Client: A loop histidine flanked by methionines stands out at this site on a MarR family transcriptional regulator from Burkholderiaceae. I have a 77-residue minibinder for it.

Target: MTHAENVSDLVILGNLVQEFVNHVSHTQGKTLAALTDASVTLQQVLLLRRLASSSESTPSALAEQMHMSLPAVSQMVERLFQLDLVSRIDSPDDRRKKQLSVTRHGRALLRRIAEARTADYAAGIASLSPGVRTALARVLEDALKEL

Starting binder: SDLERIASIIKGMASKGMDKDEAKEALEDIIEKTDDSAVRELAKQIKSIIDEYDDDDDDDDDDLFYLLREFIFFFFN

In silico complex, binder last:
């Protein structure tokens, strides 16, 4: 196999991975149901995820990172406060300036949504034959060891 | 399915193959016809986002495409 054929094989495999994920990710809507049950919008969850991955965030920093206006972010943050999903803490740089933090309830919500997303994937792959599922699991386990 | 239709609308907008008015009309059709209240709510949320970025400023379009890309990766990818 030539070097050029090896590059083409990687592109082909990349497309197959994308098509597979797209096909299996929408099967039962459990992720969407988790959002509805918690009375949160997708934008609010994306904001919450960004806060959970950052040690330091202010409303203006979030507005810039999320490509949103400051008033829109402030409105979302207020809703998340009402739901006890975020809180304010003192900034290490300026104690008069408050930073946003994810509460224990906010982290629990993010975990429930991640579990619902895994369940949607599981439902999607359930349509595969047992032999295909077994082979896929083996290949994915091997691949993840090399990553 | 209605989720696949929503995903197609978002991807169409992100690739610039569907304009904002066309996307909003398609989302409104889903809102009107779907039997799934969670799907209806998602379609309303996306339509509301498109409405917030529906002006002539090119910077707003880039912000909309960034947000739609995040939706695709989180929900539909």
């Amino acid at each position: 196999m030539t070097h050029a054929e090896n590059v083409s094989d990687l592109v082909i495999l990349g497309n197959l991975v994308q098509e597979f994920v797209n096909h299996v990710s929408h099967t039962q809507g459990k992720t969407l149901a988790a959002l509805t049950d918690a009375s949160v919008t997708l934008q609010q969850v994306l904001l919450l995820r960004r806060l959970a991955s950052s040690s330091e965030s202010t409303p203006s920093a979030l507005a810039e990172q999320m490509h949103m206006s400051l008033p829109a972010v402030s409105q979302m943050v207020e809703r998340l406060f009402q739901l006890d999903l975020v809180s304010r803490i003192d900034s290490p740089d300026d104690r008069r300036k408050k930073q946003l933090s994810v509460t224990r309830h906010g982290r629990a919500l993010l975990r429930r949504i991640a579990e619902a997303r895994t369940a949607d994937y599981a439902a999607g792959i359930a349509s595969l034959s047992p032999g295909v599922r077994t082979a896929l699991a083996r290949v994915l386990e091997d691949a993840l060891k090399e990553l | 399915s209605d989720l696949e239709r929503i995903a197609s609308i978002i991807k169409g907008m992100a690739s610039k193959g569907m304009d904002k008015d066309e996307a909003k009309e398609a989302l409104e059709d889903i809102i009107e016809k779907t039997d799934d209240s969670a799907v209806r709510e998602l379609a309303k949320q996306i339509k509301s986002i498109i409405d917030e970025y529906d002006d002539d400023d090119d910077d707003d379009d880039d912000d909309l495409f960034y947000l739609l890309r995040e939706f695709i990766f989180f929900f539909f990818n």

Consultant: That is the target's His67, beside a helical surface of leucines and arginines. Every structure here, and every gain, loss or tie, is a computational estimate rather than a measurement.

Client: How does Leu42Met/Ile49Leu/Phe73Gly alter the interaction?

Consultant: It is predicted to stay about the same, so the starting design remains the parent. In binder helix 3, Met42 keeps target Leu32 and adds target Leu42, while Leu49 loosens from target Gln43. In helix 4, Gly73 loses a backbone hydrogen bond to target Arg117. These changes may cancel.

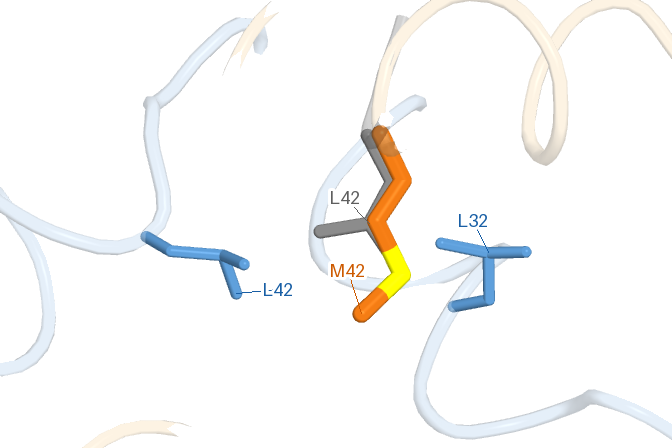
Leu42Met near target Leu32 and Leu42, with the old side chain gray, the new orange and target residues blue. These views use one predicted model apiece and draw its polar contacts as dashes; the text goes by what most predictions agree on, which may be fewer bonds.

Client: Which way does Phe74Trp move binding?

Consultant: Sharply upward in the prediction, making this the parent. Like the phenylalanine, this helix 4 tryptophan lies against target Leu42, Val45, Leu46, Arg49 and Ile113, its backbone bonded to Arg117. The larger ring probably fills that mostly hydrophobic pocket better. Binder Leu3 also gains contact with target His26.

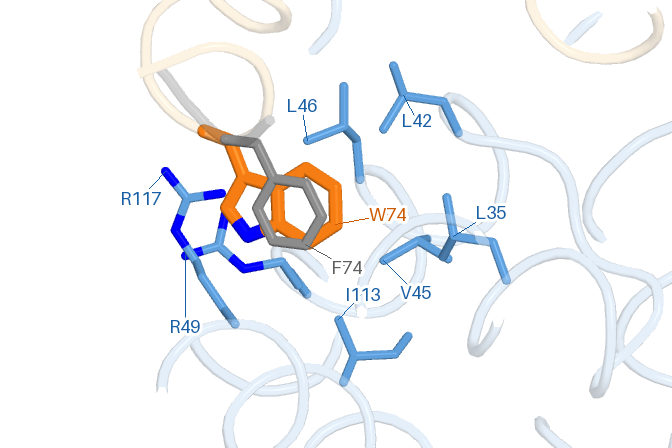
Phe74Trp among target Leu42, Val45, Leu46, Arg49, Ile113 and Arg117.

Client: Does Tyr66Lys/Glu70Met/Phe71Tyr give the target a stronger partner?

Consultant: No, a far weaker predicted one, with no reliable placement. In the parent's helix 4, Tyr66 hydrogen-bonds to target Arg50, Glu70 forms a salt bridge with it, and Phe71 rests on target Leu42, Gln43 and Leu46. Removing both arginine partners, adding positive charge or burying a hydroxyl could each hurt.

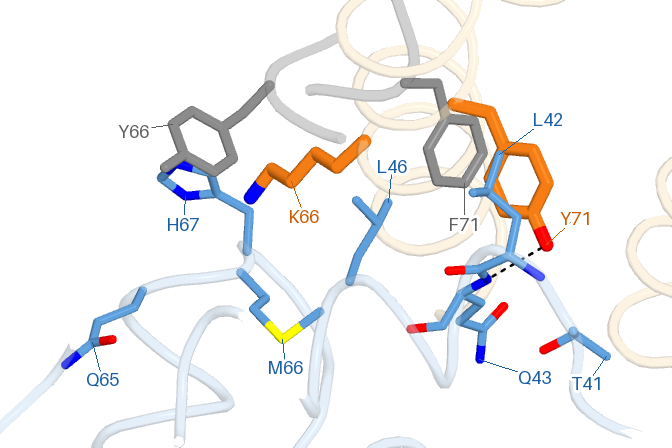
Phe71Tyr and Tyr66Lys with target Leu42, Gln43, Leu46, Met66 and His67.

Client: Would Asp63His/Leu67Trp/Phe76Leu make it better or worse?

Consultant: Worse, as modelled. His63 still bonds to target His67, and Trp67 extends leucine's contact with target Gln43 to Leu46, Met66 and Met68. But Leu76 only grazes target Ser25, and binder Phe75 shifts from target His26 and Leu32 toward Val45 and Leu46. These helix 4 mutations can't be judged separately here.

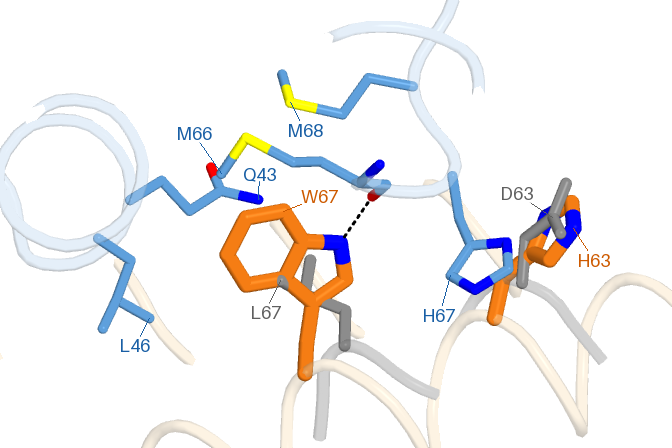
Leu67Trp and Asp63His with target Gln43, Leu46, Met66, His67 and Met68.

Client: What does Asp63Ala do to the interaction?

Consultant: Predicted binding is essentially unaltered, and the parent stays. Alanine still touches target His67 without the hydrogen bond, suggesting that bond contributes little.

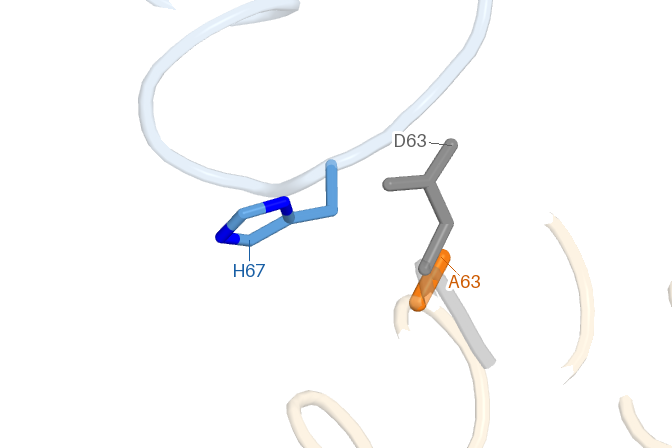
Asp63Ala beside target His67.

Client: And the direction for Asp63His alone?

Consultant: Downward, by computation. Histidine also touches target His67 without bonding. Since alanine loses that bond harmlessly, the ring's bulk is a likelier problem.

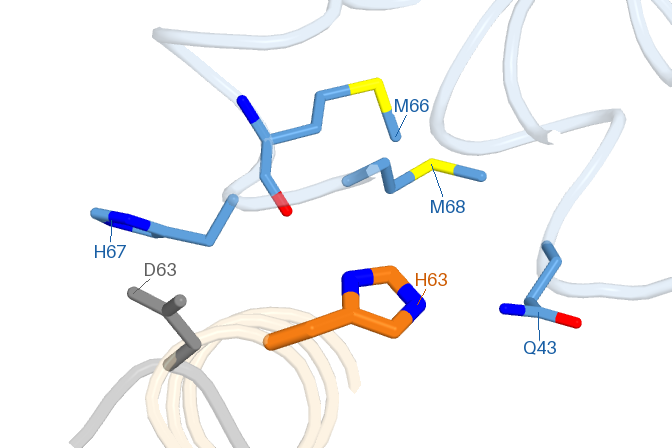
Asp63His with target Gln43, Met66, His67 and Met68.

Client: Is Phe76Leu a stronger partner than the parent?

Consultant: No, it is predicted to be far weaker, without a dependable pose. Phe76 only brushes target Asn22, Ser25 and His26, so contacts don't explain this, particularly as the earlier triple containing Leu76 keeps a pose.

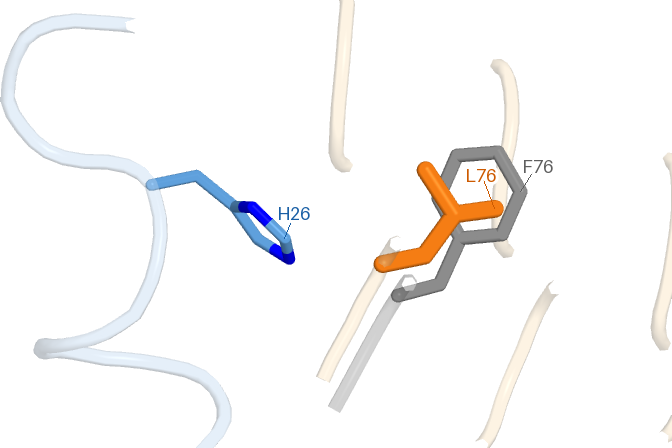
Phe76Leu near target His26.

Client: Better or worse with Asp63Phe/Tyr66Met/Asn77His?

Consultant: Much worse in the model, which finds no convincing complex. Phe63 brings bulk beside target His67, and Met66 cannot replace tyrosine's bond to target Arg50. The terminal Asn77 bonds to target Arg117 and Tyr121 through its backbone, so that mutation's role is unclear.

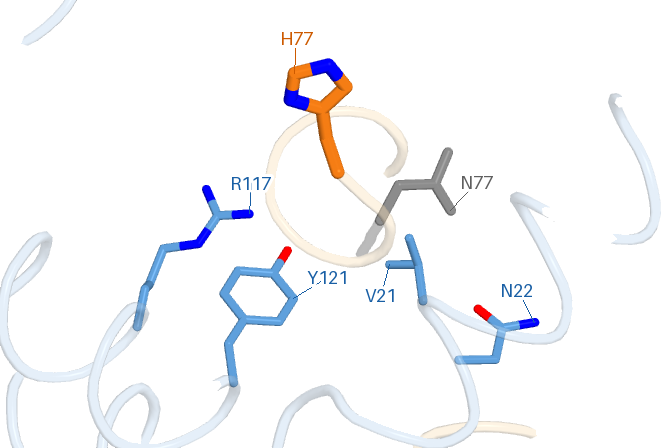
Asn77His with target Val21, Asn22, Arg117 and Tyr121.

Client: How does Arg5Lys affect the interaction?

Consultant: Hardly at all, computationally, so it isn't kept. Both side chains are positive, and neither steadily touches the target from helix 1.

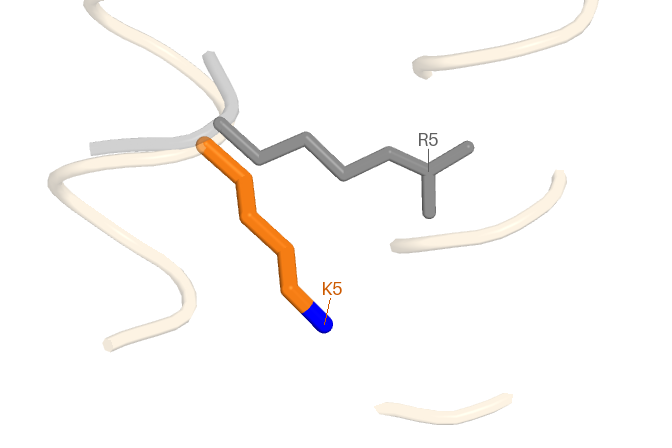
Arg5Lys, with no target residue close enough to draw.

Client: Where does binding go with Ala38Val/Tyr53His/Leu67Trp?

Consultant: Steeply down in the prediction, with no trustworthy pose. In the parent's helix 3, Ala38 sits against target Leu32, and Tyr53 bonds to target His67's backbone. Branched valine may crowd the first contact, but this trial isolates nothing.

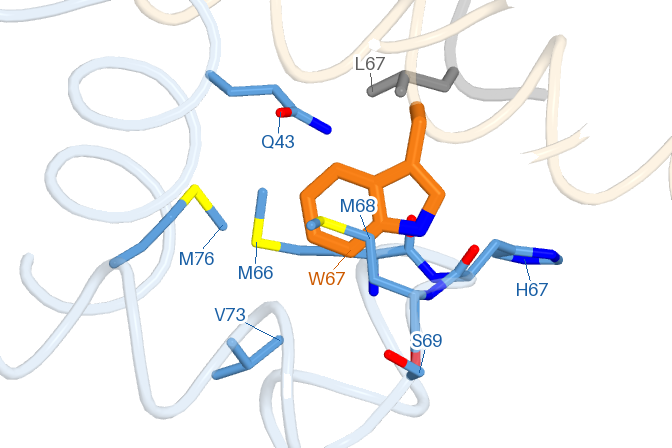
Leu67Trp laid onto the parent's pose, near target Gln43, Met66, His67 and Met68.

Client: Would the target find a stronger partner in Ala38Tyr/Glu70Val/Asn77Asp?

Consultant: No, a much weaker one is expected, and its position is unresolved. Tyr38 may be too large beside target Leu32, and Val70 cannot form the salt bridge to target Arg50. Asp77 adds charge near target Arg117, with unknown effect.

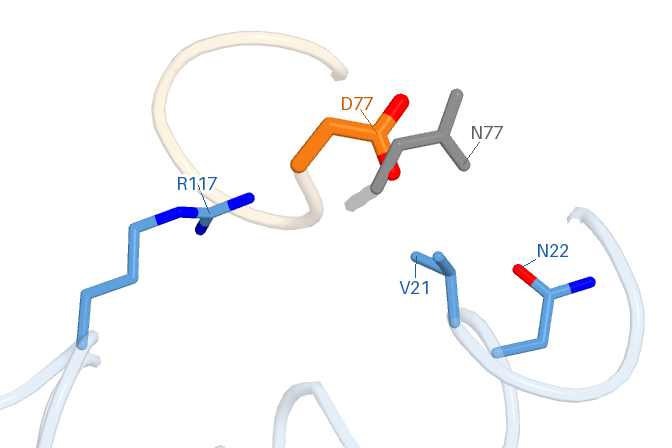
Asn77Asp laid onto the parent's pose, near target Val21, Asn22 and Arg117.

Client: Would Glu52Thr/Tyr53His/Leu67Trp bind worse or better?

Consultant: Better, by prediction, and it becomes the parent. Position 52 in helix 3 has no steady contact either way, and His53 gives up tyrosine's bond. Trp67 spreads from target Gln43 across Leu46, Met66 and Met68 and hydrogen-bonds to Met66's backbone. A broad ring with a hydrogen donor plausibly suits this patch, though its share isn't isolated. The comparison also casts suspicion on Val38 in the earlier triple.

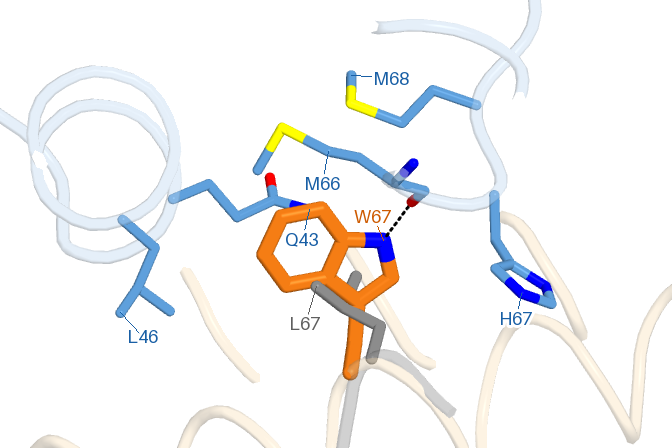
Leu67Trp with target Gln43, Leu46, Met66, His67 and Met68.

Client: How does Trp67His/Phe75Asn/Phe76His change the interaction?

Consultant: The computed interaction is greatly diminished, leaving no credible pose. The parent's Trp67 covers the methionines, while Phe75 lies on target His26, Thr31, Leu32, Leu35 and Leu42. Smaller, more polar side chains probably leave those surfaces poorly covered, and Phe76 has already appeared sensitive.

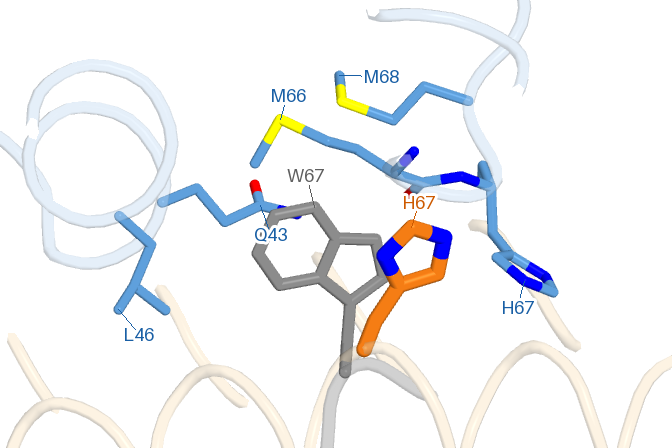
Trp67His laid onto the parent's pose, near target Gln43, Leu46, Met66, His67 and Met68.

Client: Which direction does Asp63His take on this parent?

Consultant: Predicted binding deteriorates. His63 touches target His67 and bonds to its backbone, but binder Trp67 loses its bond to target Met66, and binder Ala38 loses target Thr36. The ring may be nudging the binder out of place.

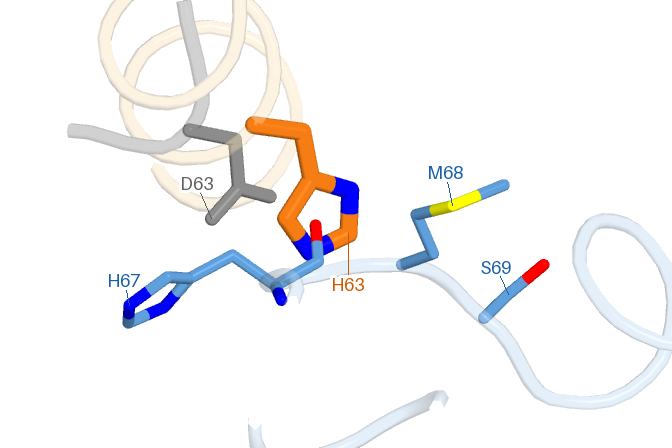
Asp63His near target His67, Met68 and Ser69.

Client: Does Ala14Ile/Ser15Ala/Glu41Ala make a stronger partner?

Consultant: Yes, a stronger predicted partner, and the new parent. None of these positions, in helices 1 and 3, steadily touches the target before or after, although binder Phe76 gains a backbone bond to target Ser25. Alanine favors helices and isoleucine may improve internal packing, so the benefit could be indirect.

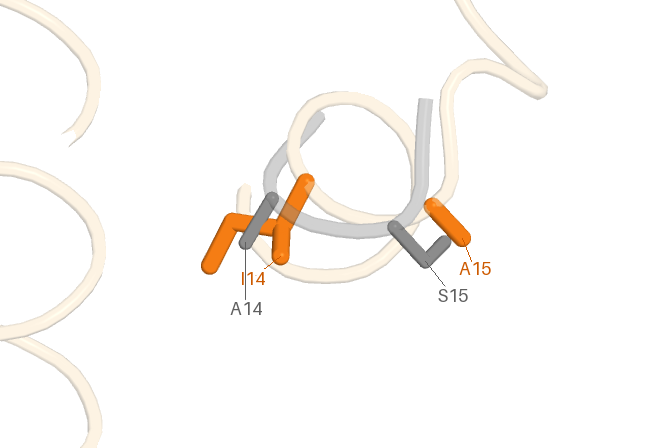
Ala14Ile and Ser15Ala, with no target residue close enough to draw.

Client: Is Ala38Arg/Ile49Thr/Phe71Met better or worse?

Consultant: Worse, as computed. Arg38 adds target Ala33 to Leu32 and Thr36, and Thr49 trades packing on target Gln43 for a hydrogen bond. Met71 keeps target Leu42 but loses Gln43 and Leu46, and binder Lys11 loses its bond to target Asn22. Though binder Trp74 gains contacts, the missing aromatic ring may cost more.

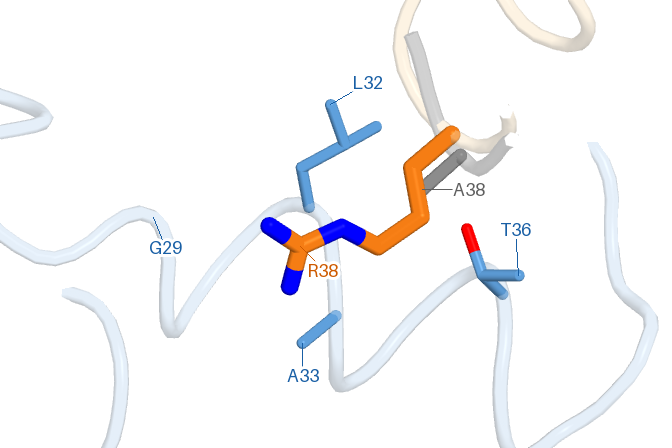
Ala38Arg with target Gly29, Leu32, Ala33 and Thr36.

Client: What does Ala38Thr/Asp63His/Phe65Val do to the interaction?

Consultant: It is predicted to weaken greatly. Thr38 keeps target Leu32 but loses Thr36, His63 bonds to target His67's backbone, and position 65 in helix 4 has no steady contact either way. Binder Lys11, Tyr66 and Phe75 lose bonds to target Asn22, Arg50 and Arg117, respectively. His63 is unfavorable alone, and the others may add to that.

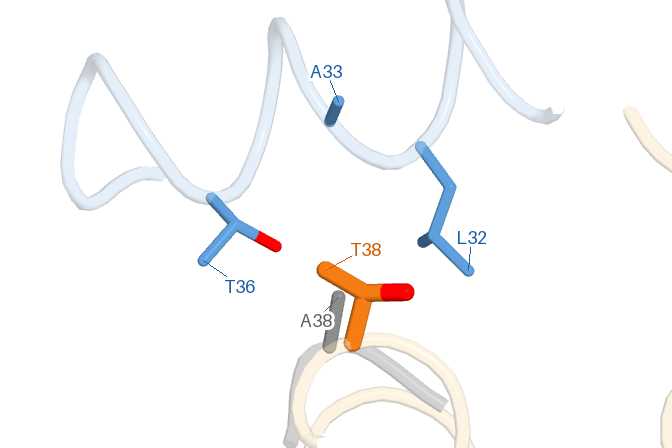
Ala38Thr with target Leu32, Ala33 and Thr36.

Client: So which design is best overall?

Consultant: The one carrying Ala14Ile/Ser15Ala/Glu41Ala/Glu52Thr/Tyr53His/Leu67Trp/Phe74Trp. Its predicted binding is far better than the starting design's, with a confidently modelled interface.

Final binder: SDLERIASIIKGMIAKGMDKDEAKEALEDIIEKTDDSAVRALAKQIKSIIDTHDDDDDDDDDDLFYWLREFIFWFFN

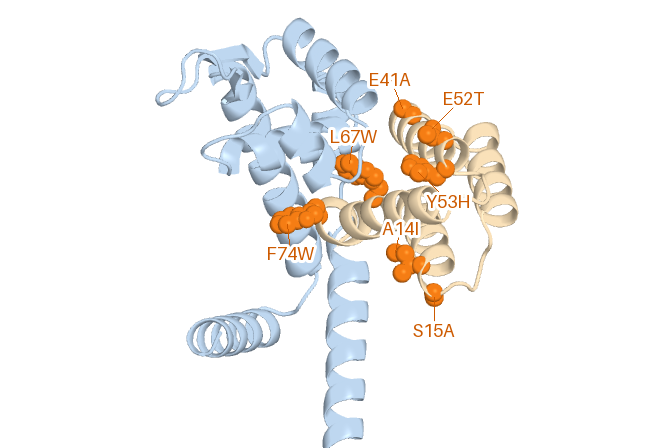
The final complex, with the target pale blue, the binder pale orange and side chains that differ from the start as orange spheres.

Client: What does this target want from a binder?

Consultant: The predictions favor large aromatic side chains along binder helix 4. Trp74, finally resting on target Leu46 and Arg49, has the clearest support. Trp67 covers the methionine patch, Phe71 meets target Leu42, Gln43 and Leu46, and Phe75 covers target Leu32 and Leu35. Phe76 seems worth keeping despite its light contact.

They also favor small side chains at binder 63, aspartate or alanine, and alanine at 38, with Tyr66 and Glu70 retained as partners for target Arg50. Evidence for 38, 66, 67, 70, 71 and 75 comes only from combined mutations. The changes to avoid are histidine at 63, leucine at 76 and, less certainly, added bulk at 38 or smaller, more polar replacements for the aromatic rings.